Design review of a minibinder against a DUF2948 family protein

The starting design is a 77-residue minibinder with an acidic N-terminal loop followed by a helical body. It has no reliably predicted position on its target, a DUF2948 family protein from Alphaproteobacteria.

Target sequence: MNDRQKLAALDLADLTVLSSLLQDATVLVGDMGYDAEAEQFMLVAARFITEDDHNRRRLMGVNIDGVKRARRYGIDLNRKEDVLSLLSVTFSGMSVDLTFSGDAMLTLETDQIRVFAADLDEGWVTGFQPSHNSD

Starting design: EEFEDIEASDNFAFALFFALSSSSSDADLFKLAFLLVRALLTGDPEMLEEFEEEFREAPPEIKERFFKALERVKRRR

Predicted starting complex, target first:
């Protein structure tokens, strides 16, 4: 996609790229959901997009397929306003694991890597002409 | 402390999201699903307005898929 990132991670190499894209992204606990029947887990991450415009973030929706069981550590799902900082997305051969700061983790049990992600917000950099002449 | 199971979401908003996101390669439908889920979960009129603006600009085939998914979720309830 021209102005928006869209990624399908289907192997370890793809997942490494996705993990880098999502490094230090913030995730609101209330933006997480699991559908056991569909075997899908979803979240929204506010990811970093540029160093030149520090503190610039863009929302990215992430969907993980084939999740037969989802588990958490150090995350209270009733605290919907809690914000987590995502450190990495890895695959153990038995699960896709999301590691957050503060020793918080999600373990999404699956025997395959099928992670889909797409930017949801276009208004930060590419669709807006902030005036440098406004200095 | 130990790992704890995450129970399946039985919320209407999440059910709608999962019905709409069957093809994550369709970024417009995926975005619509997320915007609506956040509007429904928060009850925030500004988030609903953002969804409505995005929906209004969506291609007709995206609108049709949205309504088909909505009907499927309503039938499951």
């Amino acid at each position: 996609m021209n102005d928006r990132q869209k990624l399908a991670a289907l192997d370890l190499a793809d997942l490494t790229v996705l993990s880098s894209l999502l490094q230090d992204a913030t995730v609101l606990v209330g933006d997480m959901g699991y559908d056991a029947e569909a075997e899908q887990f979803m979240l929204v991450a506010a990811r970093f997009i540029t160093e030149d415009d520090h503190n610039r973030r863009r929302l990215m929706g992430v969907n993980i397929d084939g999740v037969k069981r989802a588990r958490r550590y150090g995350i209270d799902l009733n605290r919907k306003e809690d914000v987590l900082s995502l450190l990495s997305v890895t695959f153990s051969g038995m699960s896709v694991d999301l590691t957050f700061s503060g020793d918080a983790m999600l373990t999404l049990e699956t025997d395959q890597i099928r992670v889909f992600a797409a930017d949801l917000d276009e208004g930060w950099v590419t669709g807006f002409q902030p005036s440098h002449n406004s200095d | 402390e130990e790992f704890e199971d995450i129970e399946a979401s039985d919320n209407f908003a999440f059910a709608l999201f999962f019905a709409l996101s069957s093809s994550s390669s369709d970024a417009d439908l995926f975005k619509l699903a997320f915007l609506l889920v956040r509007a429904l979960l928060t009850g925030d009129p500004e988030m609903l307005e953002e969804f409505e603006e995005e929906f209004r600009e969506a291609p007709p085939e995206i609108k049709e898929r949205f309504f088909k998914a909505l009907e499927r979720v309503k039938r499951r309830r």

All structures and binding outcomes here are computed predictions, and none is a laboratory measurement. Each step makes one or more swaps in the running best and is compared with it. Swapped residues always belong to the binder, and the target's residues are identified as such.

Step 1. Glu7 to Trp puts a large aromatic ring in the N-terminal loop, where the glutamate has no assignable partner. The variant scores below the starting design and is dropped. Its placement is also uncertain, so no contact explains the result.

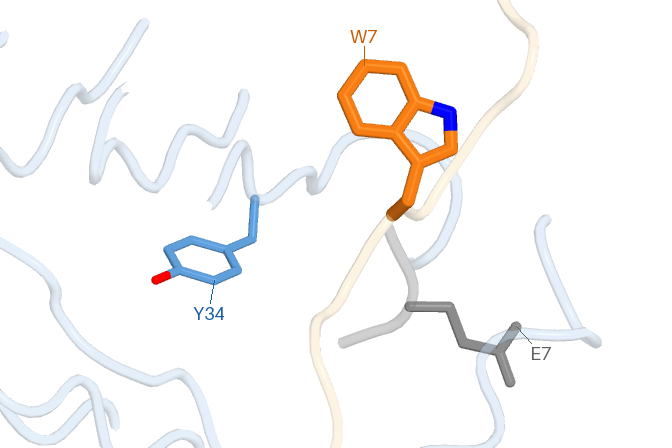
Glu7 to Trp near target Tyr34, with the old binder laid onto the new pose, the old side chain gray, the new one orange and the target's residues blue. These views use one predicted model apiece and draw its polar contacts as dashes; the text counts only contacts that most of the models share.

Step 2. Ile6 to Thr makes the neighboring loop position, also without known contacts, smaller and more polar. This scores below the starting design. The binder still finds no definite position, so a cost from lost hydrophobic surface is only a guess.

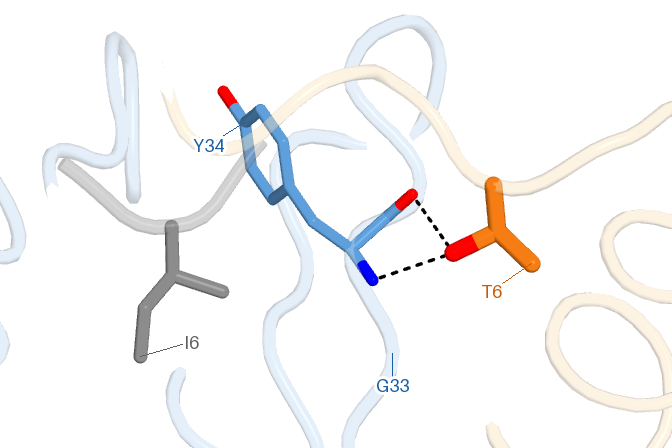
Ile6 to Thr near target Gly33 and Tyr34, with the old binder laid onto the new pose.

Step 3. Asp5 to Gln and Glu7 to Asp alter the loop, while Phe34 to Thr removes a ring from helix 2. None of the old residues has an established partner. Together the swaps score below the starting design. The complex remains unresolved, and the loss cannot be traced to any one of them.

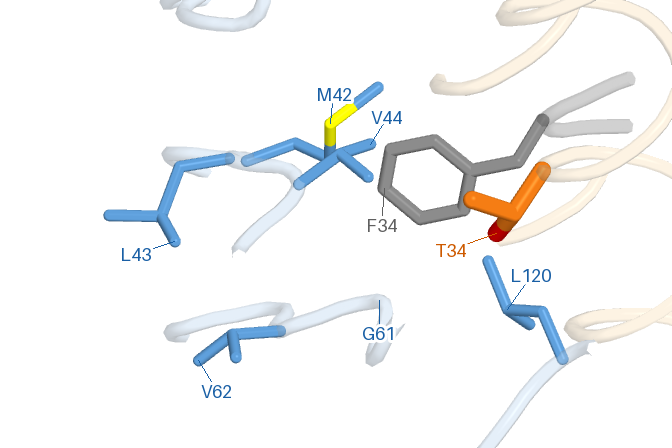
Phe34 to Thr among target Met42, Val44, Gly61, Val62 and Leu120.

Step 4. Ala8 to Asn replaces a loop methyl group, which has no assignable contact, with a side chain ending in an amide. The design scores above the start and becomes the running best. It now docks in a defined way, with Asn8 hydrogen bonding to the backbone of target Ala36. That bond plausibly pins the flexible loop and helps the rest of the binder settle against the target's strands.

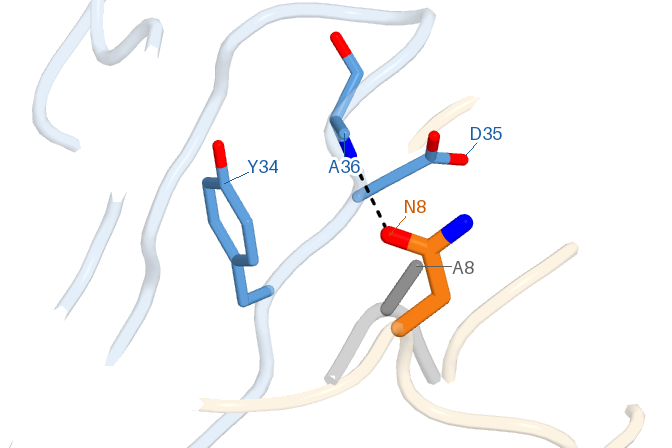
Ala8 to Asn beside target Tyr34, Asp35 and Ala36.

Step 5. Phe14 to Ile changes a helix 1 residue that rests on target Met32, Gly33 and Met42. It scores below the running best. Ile14 reaches only Met42. Binder Ser21 loses its hydrogen bond to target Gln40, binder Phe30 trades target Asn63 and Phe116 for Ala118, and binder Phe18 picks up target Phe41. A flat ring probably covers the space over the glycine better than a branched chain does.

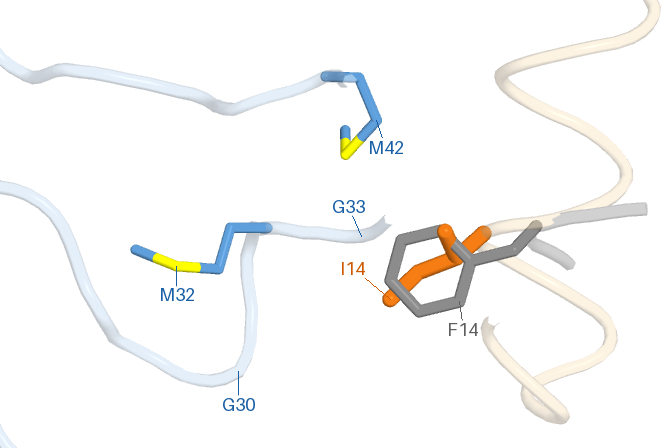
Phe14 to Ile with target Gly30, Met32, Gly33 and Met42.

Step 6. Glu2 to Trp, Phe3 to Leu and Phe14 to Trp come together. Glu2 grazes target Arg72 and Tyr73, Phe3 lies across target Arg71, Arg72, Tyr73, Met105 and Thr107, and Phe14 covers the patch around target Gly33. The result scores far below the running best, and the docking becomes uncertain. Reshaping two well-seated rings at once may be too much, though their effects cannot be separated.

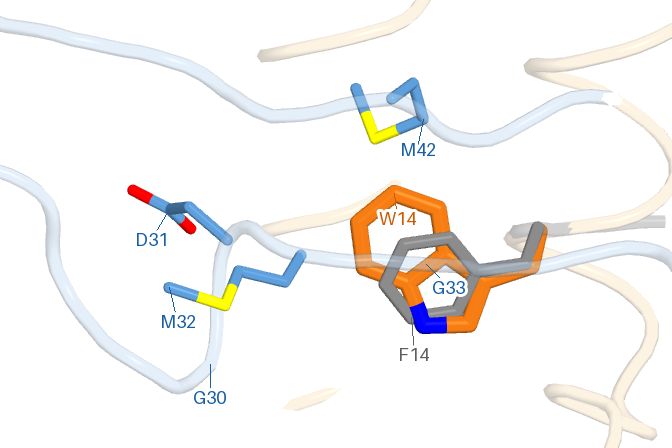
Phe14 to Trp near target Asp31, Met32, Gly33 and Met42.

Step 7. Phe14 to Met is combined with Asp28 to Gln and Phe34 to Val. Phe14 sits over target Gly33, Asp28 forms a salt bridge with target Lys6, and Phe34 contacts target Met42, Val44, Gly61, Val62 and Leu120. This set scores far below the running best. No dependable pose remains, perhaps because two aromatic anchors and a charge pair disappear together.

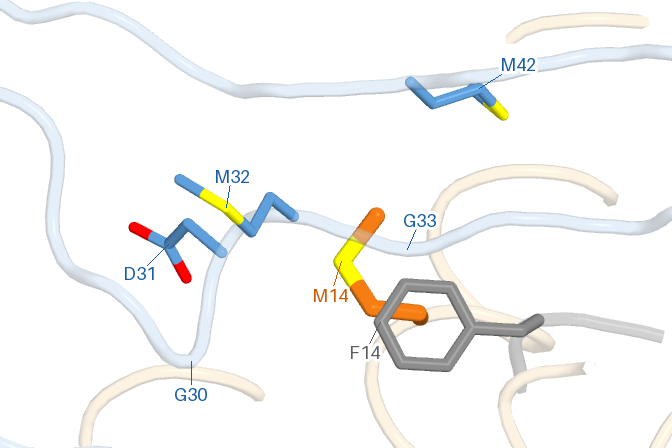
Phe14 to Met near target Asp31, Met32, Gly33 and Met42.

Step 8. Phe3 to Tyr, Phe18 to Tyr and Met47 to Tyr introduce three phenol rings. Phe3 occupies the patch around target Tyr73, Phe18 in helix 1 lies against target Gly33, Tyr34, Asp35, Gln40 and Met42, and Met47 in helix 3 has no lasting partner. The variant scores far below the running best and loses its defined placement. Added hydroxyls may fit poorly at the two contact sites, but no swap is isolated here.

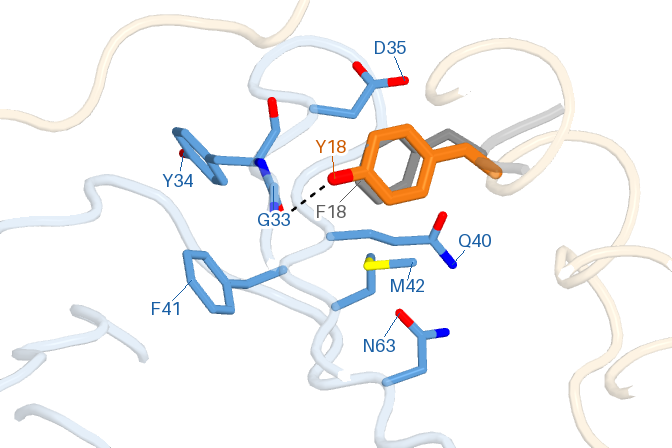
Phe18 to Tyr among target Gly33, Tyr34, Asp35, Gln40 and Met42.

Step 9. Leu41 to Lys puts a positive charge on helix 2, where the leucine just brushes target Gly30 and Asp31. It scores far below the running best. The binder can no longer be placed with confidence, despite the prospect of pairing with Asp31. Such light contacts do not explain so large a drop; the leucine may support the binder's own fold.

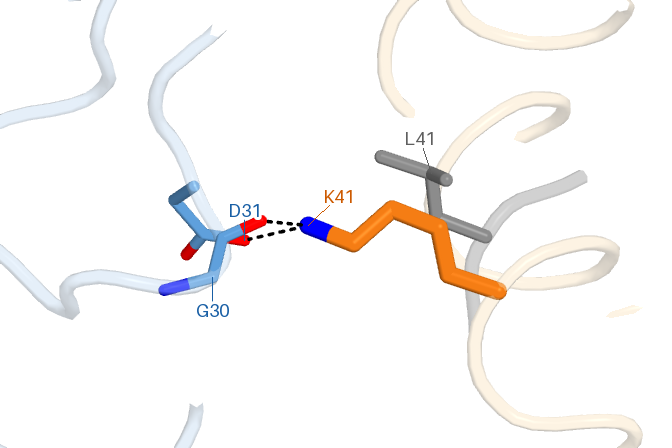
Leu41 to Lys beside target Gly30 and Asp31.

Step 10. Glu1 to Ala, Glu4 to Arg and Phe17 to Trp span the loop and helix 1. Glu1 touches target Tyr73, Glu4 holds target Arg72 through a salt bridge and a backbone hydrogen bond, and Phe17 leans on target Met42. The combination scores far below the running best, with no settled pose. Repulsion from Arg72 and crowding by the larger ring are both possible causes.

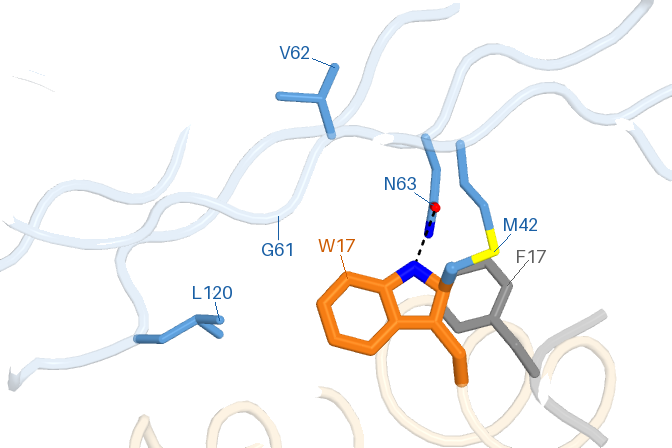
Phe17 to Trp with target Met42, Gly61, Val62, Asn63 and Leu120.

Step 11. Leu35 to Phe enlarges a helix 2 residue in glancing contact with target Leu120. The swap scores far below the running best and leaves the docking undefined. The old contact offers little explanation, although a rigid ring may not fit the available space.

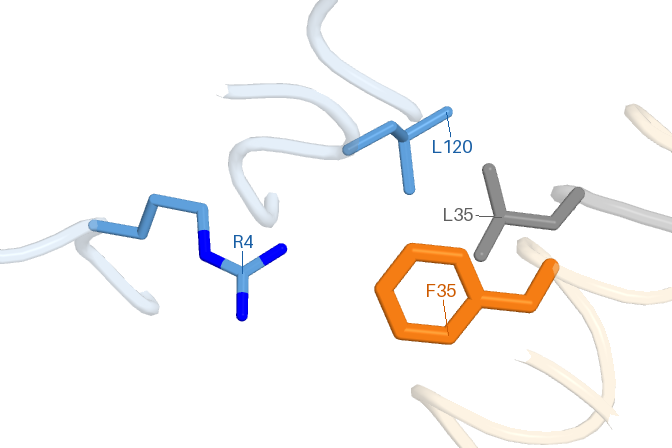
Leu35 to Phe near target Arg4 and Leu120.

Step 12. Ser21 to Thr adds a methyl group to a helix 1 residue that hydrogen bonds to target Gln40. This design scores far above the running best and replaces it. Thr21 keeps the bond, while binder Phe17 gains contact with target Asn63 and binder Phe34 leaves target Val44. The branch may hold the hydroxyl in a useful orientation, though these modest changes only partly explain the size of the gain.

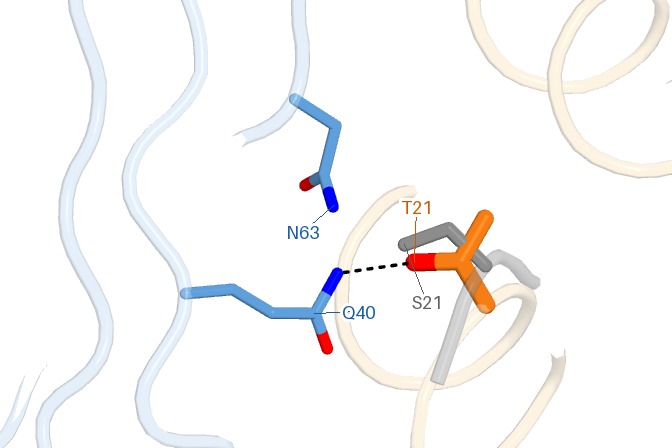
Ser21 to Thr with target Gln40 and Asn63.

Step 13. Phe18 to Tyr, now alone, adds a hydroxyl to the ring lying on target Gly33, Tyr34, Asp35, Gln40 and Met42. It scores far below the running best. Tyr18 hydrogen bonds to the backbone of target Gly33 and Tyr34, but binder Ser9 loses a hydrogen bond to that same Tyr34 backbone, and binder Ile6 loses contact with Tyr34. The hydroxyl appears to compete with the binder's own loop for this strand.

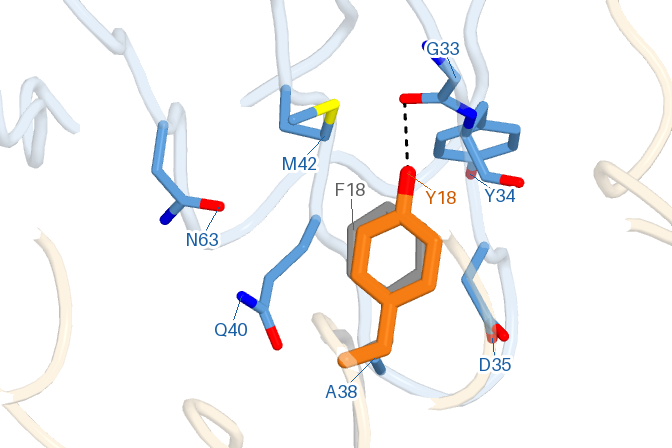
Phe18 to Tyr against target Gly33, Tyr34, Asp35, Ala38, Gln40 and Met42.

Step 14. Ser22 to Lys, Ser25 to Glu and Ala27 to Val change the loop after helix 1 and the beginning of helix 2. Ser22 skims target Ala38 and Gln40, Ser25 touches target Phe116, and Ala27 has no consistent partner. The trio scores above the running best, and all three swaps carry forward. Lys22 rests on target Ala38, Glu25 on target Arg114 and Phe116, and Val27 on target Lys6. Larger side chains probably extend the rim of the interface, but the credit cannot be divided.

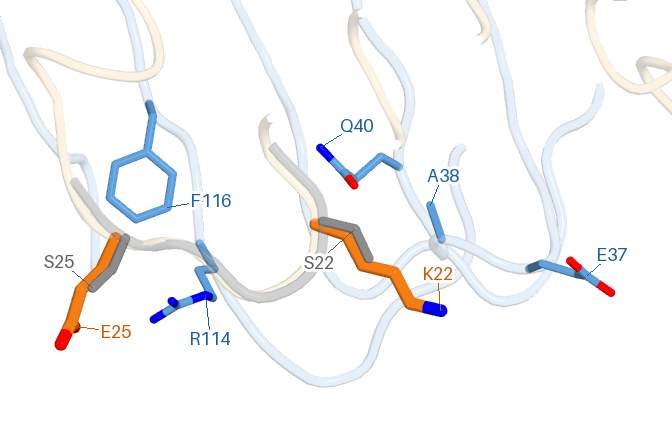
Ser25 to Glu and Ser22 to Lys with target Glu37, Ala38, Gln40, Arg114 and Phe116.

Step 15. Phe14 to Leu puts an aliphatic chain in place of the ring, which now covers target Asp31, Met32, Gly33 and Met42. The variant scores far below the running best. Leu14 keeps only the two methionines. Binder Ile6 and Ser9 lose contacts with target Tyr34, and binder Lys31 leaves target Ala118. A salt bridge from binder Lys22 to target Glu37 and contact between binder Leu41 and target Asp31 do not compensate. As with isoleucine, uncovering Gly33 seems to unsettle the wider interface.

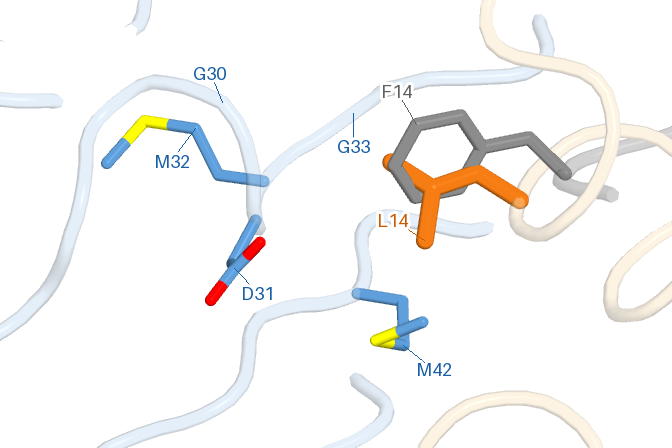
Phe14 to Leu over target Asp31, Met32, Gly33 and Met42.

Step 16. Arg38 to Tyr replaces a helix 2 residue that forms a salt bridge with target Asp31 and touches target Val44. It scores about level with the running best and is not kept. Tyr38 lies against target Asp31, Val44 and Leu59, and binder Met47 reaches target Leu120. The extra packing may roughly repay the lost charge pair.

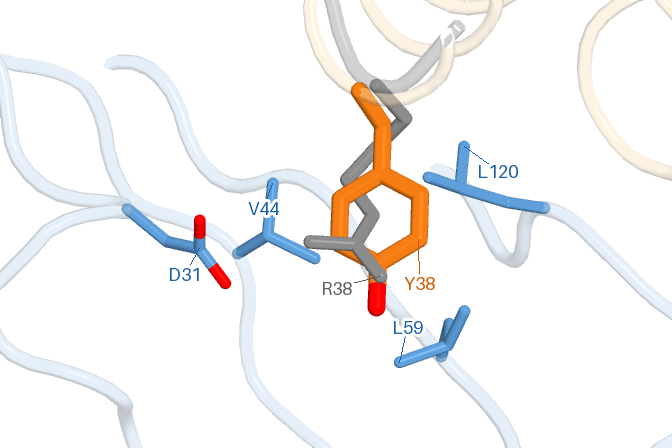
Arg38 to Tyr with target Asp31, Val44, Leu59 and Leu120.

Step 17. Asp5 to Gln, Phe18 to Tyr and Thr21 to Tyr are made together. Asp5 pairs with target Arg69, Phe18 lies along target Gly33 to Asp35, and Thr21 bonds to target Gln40. The design scores far below the running best and has no trustworthy placement. Tyr18 is already unfavorable alone, and the lost salt bridge and added bulk at position 21 may compound it.

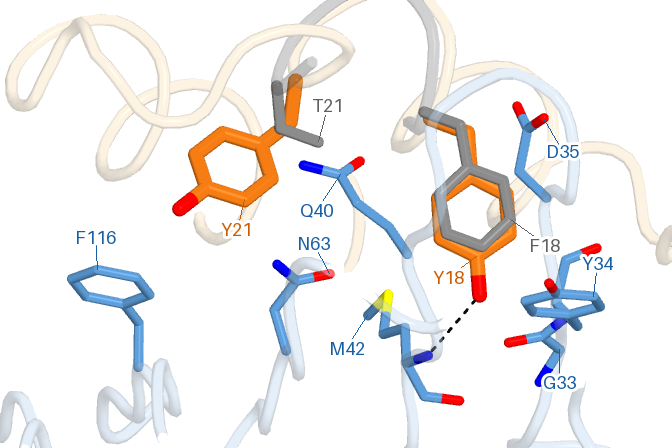
Phe18 to Tyr and Thr21 to Tyr near target Gly33, Tyr34, Gln40, Met42, Asn63 and Phe116.

Step 18. Phe3 to Tyr, Phe14 to Trp and Phe18 to Ile change the rings seated around target Tyr73, Met32 and Tyr34, respectively. The set scores below the running best. Tyr3 retains only target Tyr73. Trp14 keeps the old contacts and adds a hydrogen bond to the backbone of target Met32, while Ile18 gives up target Gly33 and Tyr34 and gains Ala38. Binder Lys22 leaves that alanine, and binder Asn8 and Phe34 gain target Asp35 and Val44, respectively. Reduced coverage at positions 3 and 18 is a plausible cause, though neither swap is isolated.

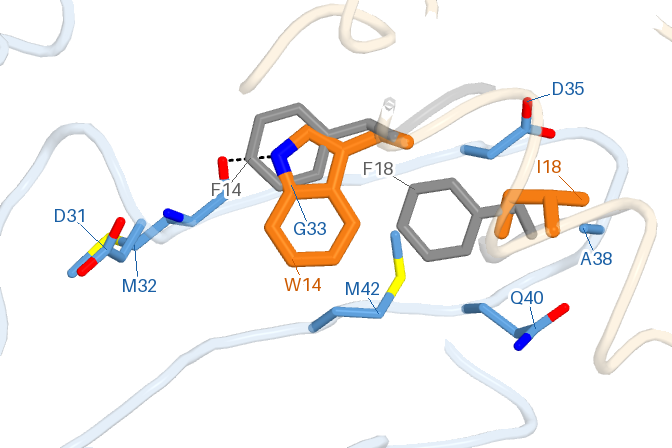
Phe18 to Ile and Phe14 to Trp with target Met32, Gly33, Asp35, Ala38, Gln40 and Met42.

Step 19. Ser23 to Gly, Asp28 to Glu and Glu50 to Ala affect a loop and two helices. Ser23 has no regular partner, Asp28 pairs with target Lys6, and Glu50 in helix 3 pairs with target Arg4. The variant scores about the same as the running best, which stays. Glu28 preserves the salt bridge and also lies against Lys6, while Gly23 and Ala50 make no lasting contact. The Arg4 bridge may be dispensable, or the other swaps may offset its loss.

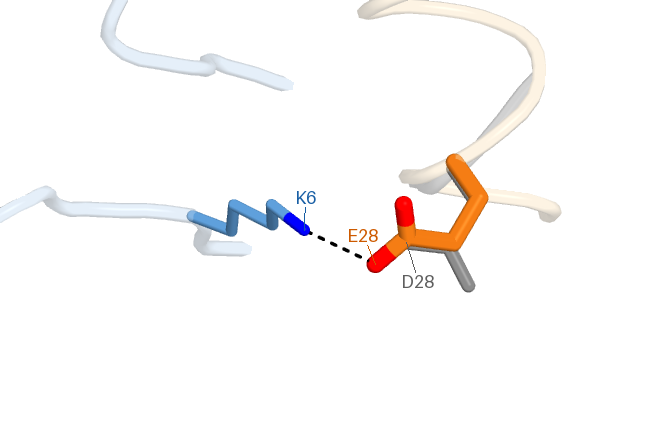
Asp28 to Glu beside target Lys6.

The best design overall is the one from step 14, carrying Ala8 to Asn, Ser21 to Thr, Ser22 to Lys, Ser25 to Glu and Ala27 to Val. It scores far above the start and has a confidently predicted interface.

Final design: EEFEDIENSDNFAFALFFALTKSSEDVDLFKLAFLLVRALLTGDPEMLEEFEEEFREAPPEIKERFFKALERVKRRR

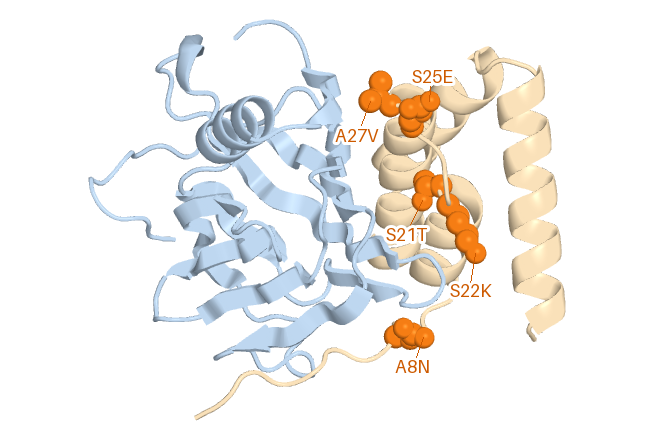
The whole final complex, with the target pale blue, the binder pale orange and the side chains that differ from the start as orange spheres.

The predictions favor a binder that lays aromatic rings across the target's strands. Binder Phe14, Phe17, Phe18 and Phe34 surround target Met42, with binder Phe30 nearby on target Asn63 and Phe116. Single swaps give the clearest evidence at positions 14 and 18, which both cover target Gly33. Phenylalanine is preferred to leucine or isoleucine at 14, and to tyrosine at 18. Support for Phe17 and Phe34 rests on their contacts and on combined swaps.

Around that core, predicted binding benefits from compact polar side chains: asparagine at 8 for the backbone of target Ala36, and threonine at 21 for target Gln40. The binder's N-terminal loop contributes hydrophobic Phe3 and Ile6, along with backbone hydrogen bonds from Glu4, Ile6 and Ser9 to target Arg72, Ala70 and Tyr34. Acidic residues at binder positions 4, 5 and 28 meet target Arg72, Arg69 and Lys6. Binder Lys22, Glu25 and Val27 are favored as a group, and position 38 accepts arginine or tyrosine.

The predictions argue against phenylalanine at 35 and lysine at 41, even though the leucines there make little contact with the target. They also disfavor swaps that uncover target Gly33 or win a new hydrogen bond at the cost of the loop's hold on target Tyr34.